Scientist: The binder covers a patch of strands and flanking loops on a But2 C-terminal domain-containing protein (ubiquitin 3 binding protein) from Agaricineae.

The target sequence is: MKNLFSFTILLLSSLSTLIQSAQVPNADTPSFYLVATSASSPNLLPLRMPAGGGGGSASLLGSGTPALFYFYQGQLTVYDPNGNSFPYRPLINTVQGASGCGNFGALQFVQGTSTNKCASYSSFQLQSNQQDSQLGAELVFNYVGGFYACNSGVEVWYKINSSDGPSNCVPIHLYTVPAY

The starting minibinder, 69 residues long, is: MERAIEVAKELLGDEEYEIITVDNPVTLKAKKRPVLIFYDPYRNRYVVAVYDTDGGEPRATEVRTVPGN

Predicted structure:
Amino acid sequence: MKNLFSFTILLLSSLSTLIQSAQVPNADTPSFYLVATSASSPNLLPLRMPAGGGGGSASLLGSGTPALFYFYQGQLTVYDPNGNSFPYRPLINTVQGASGCGNFGALQFVQGTSTNKCASYSSFQLQSNQQDSQLGAELVFNYVGGFYACNSGVEVWYKINSSDGPSNCVPIHLYTVPAY
Amino acid sequence: MERAIEVAKELLGDEEYEIITVDNPVTLKAKKRPVLIFYDPYRNRYVVAVYDTDGGEPRATEVRTVPGN
């Protein structure tokens, strides 16, 4: 009987540890745009879908529509700009290595599922902005690394190591702008 | 676009500002408040965001949406 109680206590402790160490999904949010900020150029530009609206590389430039994001059931989601019933998902198009997935890639949008088995959809989080009178939250990925505007903002990349991927990048932050 | 600019002026009062748009992206100028205005054609609305650059990286302080035509 005492061993049974000890075993139960250990199981509950293990469960609590797993819950505490697990990443908590983001709560559902209203819609928002993302705006890149930087210490240099490019700066103060909205994150856009490709021209014609839809799948492909995110950009700070060009004629694509500003992407309208929301979190739904822990997933970062994007409204379909063409009014279809199927939303887009942002993803990190993580590079594929010879022996597995890397840890950097371009930010892209897909309707449905990417053919890249290394693509990552589920590690986007909002990090609260803690300064008074600031609006918006920061989009982060895996709470590590950062986003970069590459080729003057034509592409947006996620990297842990700044030397990975394109060499023509500057670090940026992506802050939410509410879309009530 | 005219209504979006008027909303920005209302938010700024007499403060000097620089409007930033996708058609005319500019490098921030010192001592002017950046105002981002962009159009979302699928929601037919403008977004007006007023930024504060005090302390380095720009931070949004006011945001409004303005219906398009």

What is that surface like?

Colleague: The target's strands present Tyr33, Val35, Leu44, Pro46 and Val177, a largely hydrophobic set, and its loops add Arg48, Thr65, Pro66 and Leu135. All structures and outcomes in this ranked series of variants are computed, with no experiment to confirm them. Each trial is compared with the parent, the best design so far.

Scientist: Does p.Arg43Ser with p.Val63Trp weaken the binder's interaction with the target?

Colleague: Yes, the predicted interaction weakens, so the parent stays. Binder Arg43 hydrogen-bonds to the backbone of target Pro66 and touches Leu68, while binder Val63 rests on target Val177 and Pro178. Neither replacement holds a consistent contact, and the binder shifts. Either mutation could be responsible.

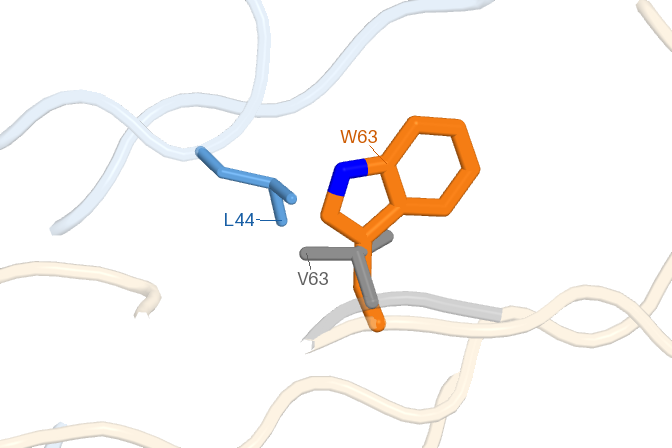
The p.Val63Trp site, with the old binder laid onto the new pose, the old side chain gray, the new one orange and target Leu44 blue. Each close-up shows one of several predicted models, with close polar atoms joined by dashes; the discussion ignores those that don't recur across predictions.

Scientist: Verdict on p.Ile20Leu with p.Asp40Phe?

Colleague: Strongly detrimental in the prediction, and neither is kept. In the parent, Ile20 touches target Leu44, and binder Asp40 hydrogen-bonds to target Tyr33 and Thr65. Phenylalanine's ring cannot make those bonds, which may matter, but the variant cannot be placed reliably and the two mutations aren't separated.

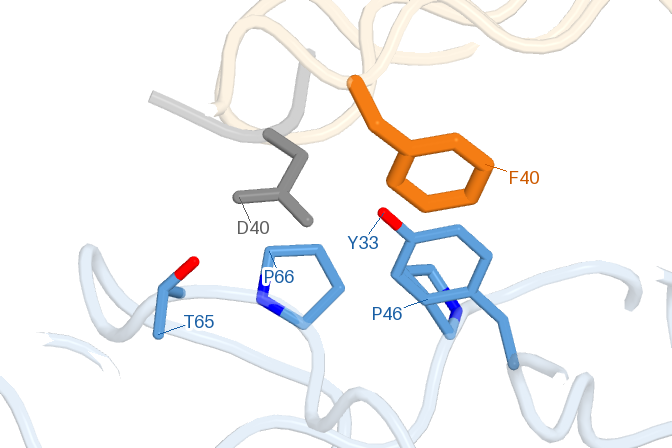
The p.Asp40Phe site with target Tyr33, Pro46, Thr65 and Pro66.

Scientist: Imagine a binder that differs from the parent only by p.Ala60Leu. How would its affinity compare?

Colleague: Its predicted affinity is much higher, and it becomes the parent. Ala60, on the binder's fifth strand, makes a backbone hydrogen bond with target Leu135. Leucine's backbone bonds to target Ser133 instead, and the residue nestles against Leu135 and Val177, probably filling hydrophobic space that alanine cannot reach. Elsewhere, binder Asn24 and Pro25 pick up target Arg48 and Pro46, while binder Ile20 and Leu28 leave target Leu44.

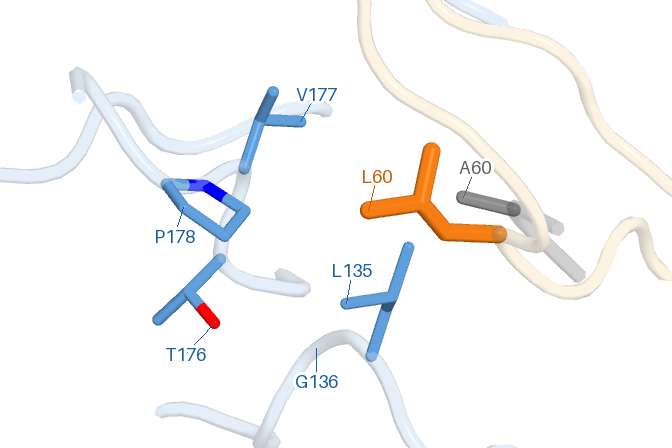
The p.Ala60Leu site with target Leu135, Gly136, Thr176, Val177 and Pro178.

Scientist: Would leaving p.Phe38Ile with p.Arg45Lys off the panel mean missing a better binder?

Colleague: No, it is expected to bind about the same, so the parent stands. Binder Phe38 lies against target Tyr33, Pro46 and Pro66, and isoleucine retains Tyr33 and Pro66. The hydrogen bond from binder position 45 moves from the backbone of target Ala179 to that of Tyr180. Similar chemistry seems to suffice.

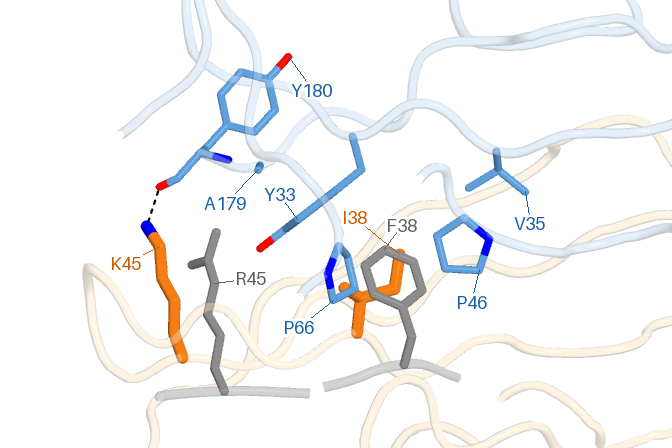
The p.Phe38Ile and p.Arg45Lys sites with target Tyr33, Val35, Pro46, Pro66, Ala179 and Tyr180.

Scientist: Does p.Leu36Phe weaken the interaction?

Colleague: Yes, modelled binding falls sharply, and leucine stays. Leu36, on the binder's third strand, sits against target Val35 and Leu44. With phenylalanine, no dependable binding arrangement emerges. Both side chains are hydrophobic, so the likely problem is the ring's size or shape.

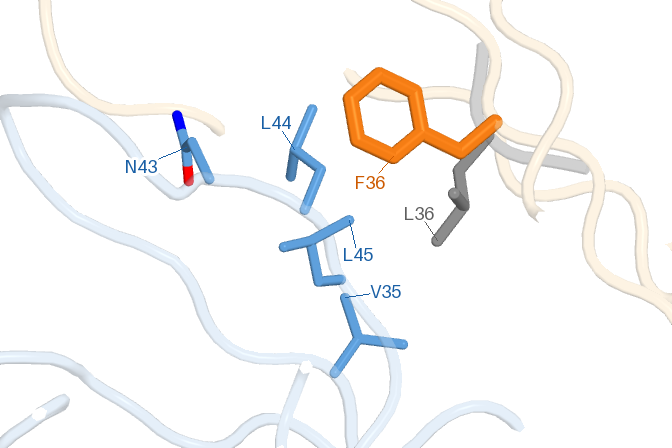
The p.Leu36Phe site with target Val35, Asn43, Leu44 and Leu45.

Scientist: Verdict on p.Asp40Ala?

Colleague: Predicted to be strongly detrimental, so aspartate stays. Asp40, on the binder's third strand, touches target Tyr33 and hydrogen-bonds to it. Alanine makes no lasting contact, the binder shifts, and its Tyr42 leaves target Thr65. Together with the phenylalanine trial at position 40, this suggests that target Tyr33 needs a polar partner there.

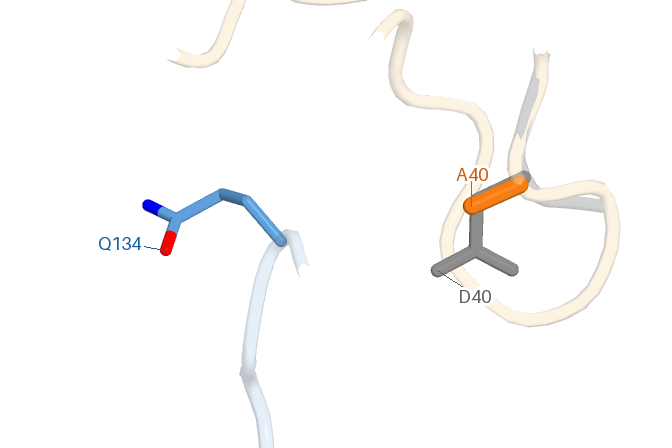
The p.Asp40Ala site with target Gln134, the old binder laid onto the new pose.

Scientist: Suppose the only difference from the parent is p.Leu60Trp. How would affinity compare?

Colleague: Computed affinity is much lower, and Leu60 remains in the binder. Tryptophan still meets target Leu135 and Val177, adds Val35, and trades the hydrogen bond to Ser133 for one to the backbone of Thr176. Those contacts don't explain the fall. Perhaps the site accommodates leucine comfortably and the larger indole only with strain.

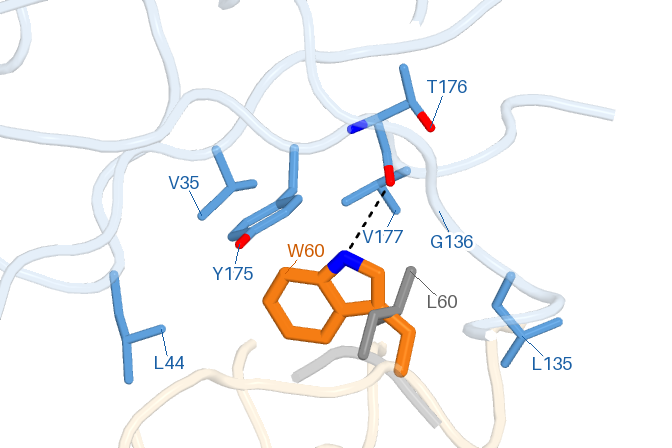
The p.Leu60Trp site with target residues including Val35, Leu135, Thr176 and Val177.

Scientist: Would skipping p.Ala49Pro with p.Glu62Asn mean missing a better binder?

Colleague: No, predicted binding declines, and the parent stays. Binder Ala49 only grazes target Val177, whereas proline presses against it. Binder position 62 just brushes target Leu135 either way. Meanwhile, binder Asn24 and Pro25 lose target Arg48 and Pro46. Proline lacks a backbone amide hydrogen and may disturb the binder's fourth strand, but this trial doesn't isolate it.

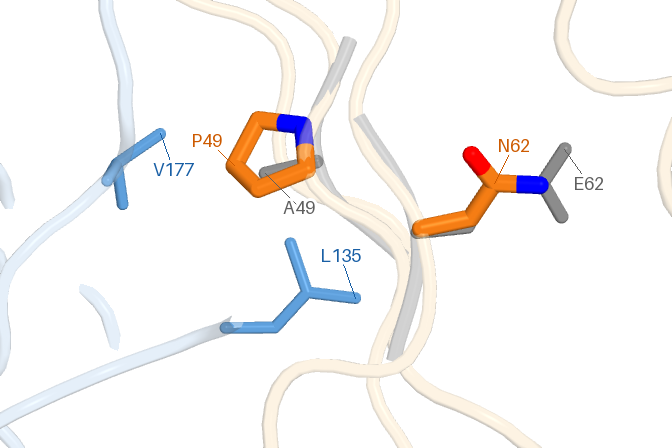
The p.Ala49Pro and p.Glu62Asn sites with target Leu135 and Val177.

Scientist: Does p.Leu36Phe combined with p.Arg59Met weaken the interaction?

Colleague: Yes, the prediction is far weaker, and neither carries forward. The parent has Leu36 against target Val35 and Leu44, and its Arg59 against target Gln131. The variant has no trustworthy placement. Since p.Leu36Phe alone does similar damage, it could account for this, and methionine offers no evident rescue.

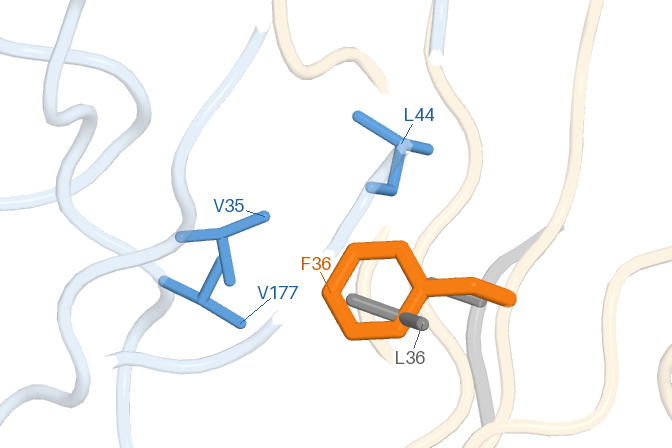
The p.Leu36Phe site with target Val35, Leu44 and Val177.

Scientist: Verdict on p.Val47Met with p.Ala49Trp?

Colleague: Strongly detrimental to predicted binding, so the parent holds. On the binder's fourth strand, Val47 touches target Tyr33 and Ala49 skims target Val177. Both replacements are larger and may crowd the interface, though the variant's position is too uncertain to show that.

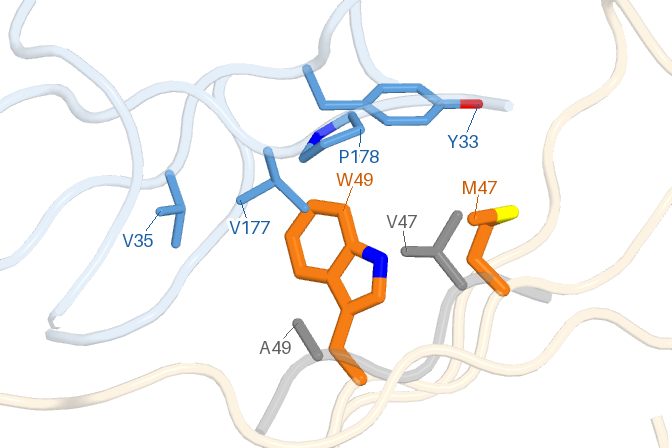
The p.Val47Met and p.Ala49Trp sites with target Tyr33, Val35, Val177 and Pro178.

Scientist: Imagine the parent with just p.Asn24Asp and p.Pro34Ala. How would its affinity compare?

Colleague: Predicted affinity is higher, and both mutations pass into the new parent. Asn24, in a binder loop, hydrogen-bonds through its backbone to target Arg48, whereas aspartate forms a salt bridge with that arginine. Binder Pro34 leans on target Leu44, which alanine hardly reaches. The charge pairing is a plausible cause, but neither mutation is tested alone.

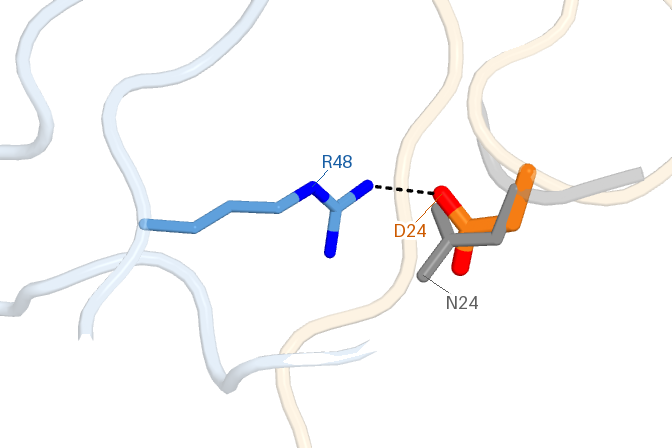
The p.Asn24Asp site with target Arg48.

Scientist: Would omitting p.Tyr42Phe with p.Asn69Asp mean missing a better binder?

Colleague: No, modelled binding is about the same, and the parent is unchanged. Its loop residue Tyr42 touches target Thr65, Leu68, Tyr79 and Pro81, and hydrogen-bonds to the Tyr79 backbone. Phenylalanine, lacking the hydroxyl, keeps only Pro81. Binder position 69 has no stable contact in either form. New contacts elsewhere, including a hydrogen bond from binder Arg45 to target Tyr33, may compensate.

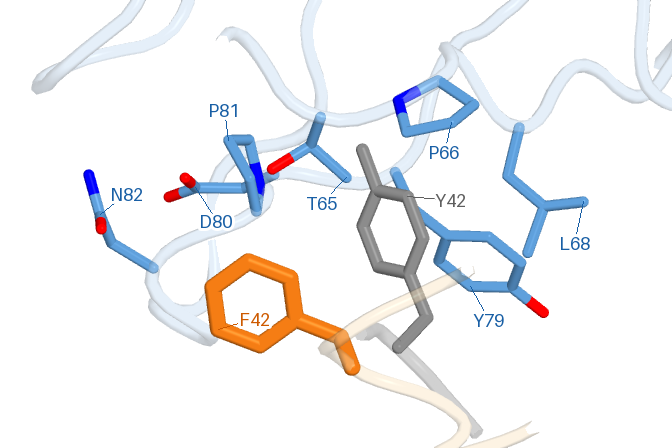
The p.Tyr42Phe site with target residues including Thr65, Leu68, Tyr79 and Pro81.

Scientist: Does p.Arg43Lys with p.Tyr51Thr weaken the interaction?

Colleague: Yes, it is predicted to weaken greatly, and neither is kept. In this parent, Arg43 hydrogen-bonds to the backbone of target Ala179 and Tyr180. Lysine keeps the charge but loses those bonds, touching target Leu68 instead. Binder Tyr51 rests on target Leu44, which the shorter threonine scarcely meets, and binder Pro58 loses that leucine too. Either set of losses could matter.

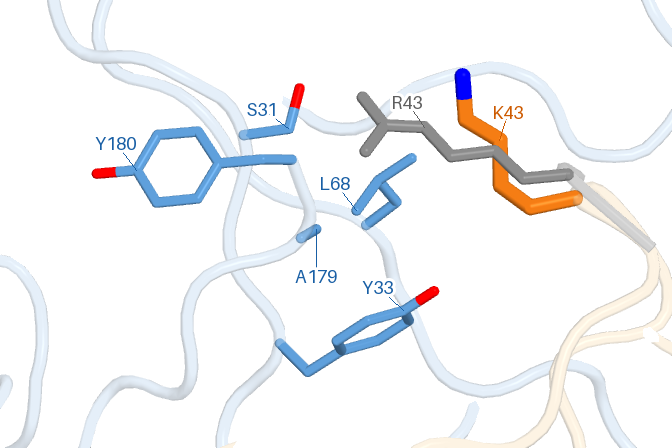
The p.Arg43Lys site with target Ser31, Tyr33, Leu68, Ala179 and Tyr180.

Scientist: Verdict on p.Ala49Phe with p.Leu60Trp?

Colleague: Strongly detrimental as computed, so the parent stays. Phenylalanine reaches target Val35 and Val177, where alanine only grazes Val177. Tryptophan adds target Gly136 to leucine's partners, Leu135 and Val177. However, binder Arg43 loses its bond to target Ala179, and binder Pro58 leaves target Thr37 and Leu44. Tryptophan alone is damaging in the earlier parent, so phenylalanine's share is unclear.

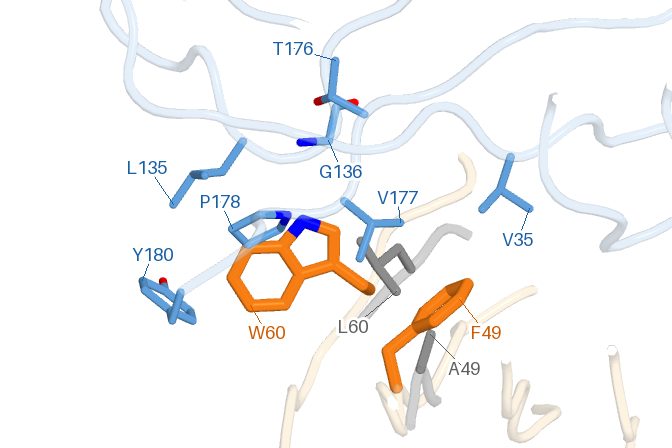
The p.Ala49Phe and p.Leu60Trp sites with target residues including Val35, Leu135, Gly136 and Val177.

Scientist: Picture the parent with only p.Arg45Val. How would affinity compare?

Colleague: Expected affinity is roughly unchanged, and the parent is retained. Here Arg45, on the binder's fourth strand, only brushes target Tyr33, Ala179 and Tyr180, and valine just brushes Tyr33. Binder Arg43 exchanges its hydrogen bond to target Ala179 for one to Tyr33. As the lysine trial at position 45 also suggests, this site seems tolerant.

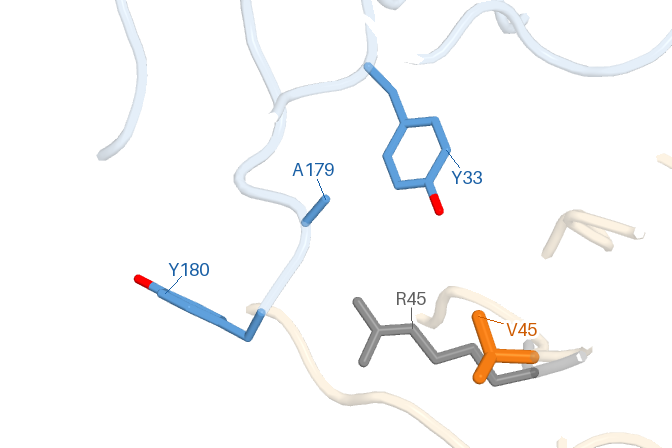
The p.Arg45Val site with target Tyr33, Ala179 and Tyr180.

Scientist: Which design ranks highest overall?

Colleague: The one carrying p.Asn24Asp, p.Pro34Ala and p.Ala60Leu. It is predicted to bind far better than the start, with a confidently modelled interface.

Its sequence is: MERAIEVAKELLGDEEYEIITVDDPVTLKAKKRAVLIFYDPYRNRYVVAVYDTDGGEPRLTEVRTVPGN

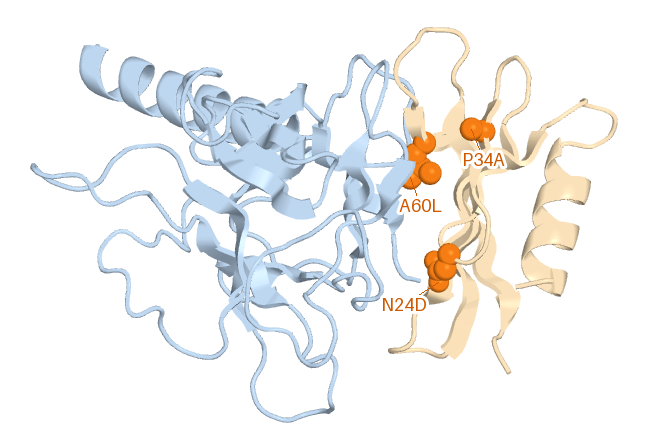
The whole final complex, with the target pale blue, the binder pale orange and the side chains that differ from the start as orange spheres.

Scientist: What does this target want from a binder?

Colleague: The predictions favor medium-sized aliphatic side chains on its hydrophobic patch: binder Leu60 against target Leu135 and Val177, and binder Leu36 against target Val35 and Leu44. They also favor binder Asp40 as a hydrogen-bonding partner for target Tyr33. Single mutations support each of these.

Paired mutations give less certain support to binder Asp24 beside target Arg48, alongside binder Ala34, and to keeping binder Arg43 near the target's C-terminal backbone and binder Tyr51 on target Leu44. Binder positions 38, 42, 45 and 69 appear to tolerate the replacements tried.

The predictions argue against phenylalanine at binder position 36, alanine or tryptophan at 60, and nonpolar replacements at 40. Proline or aromatic residues at 49 also fare poorly, though always with another mutation. On this surface, they favor a side chain that fits over one that simply touches more of the target.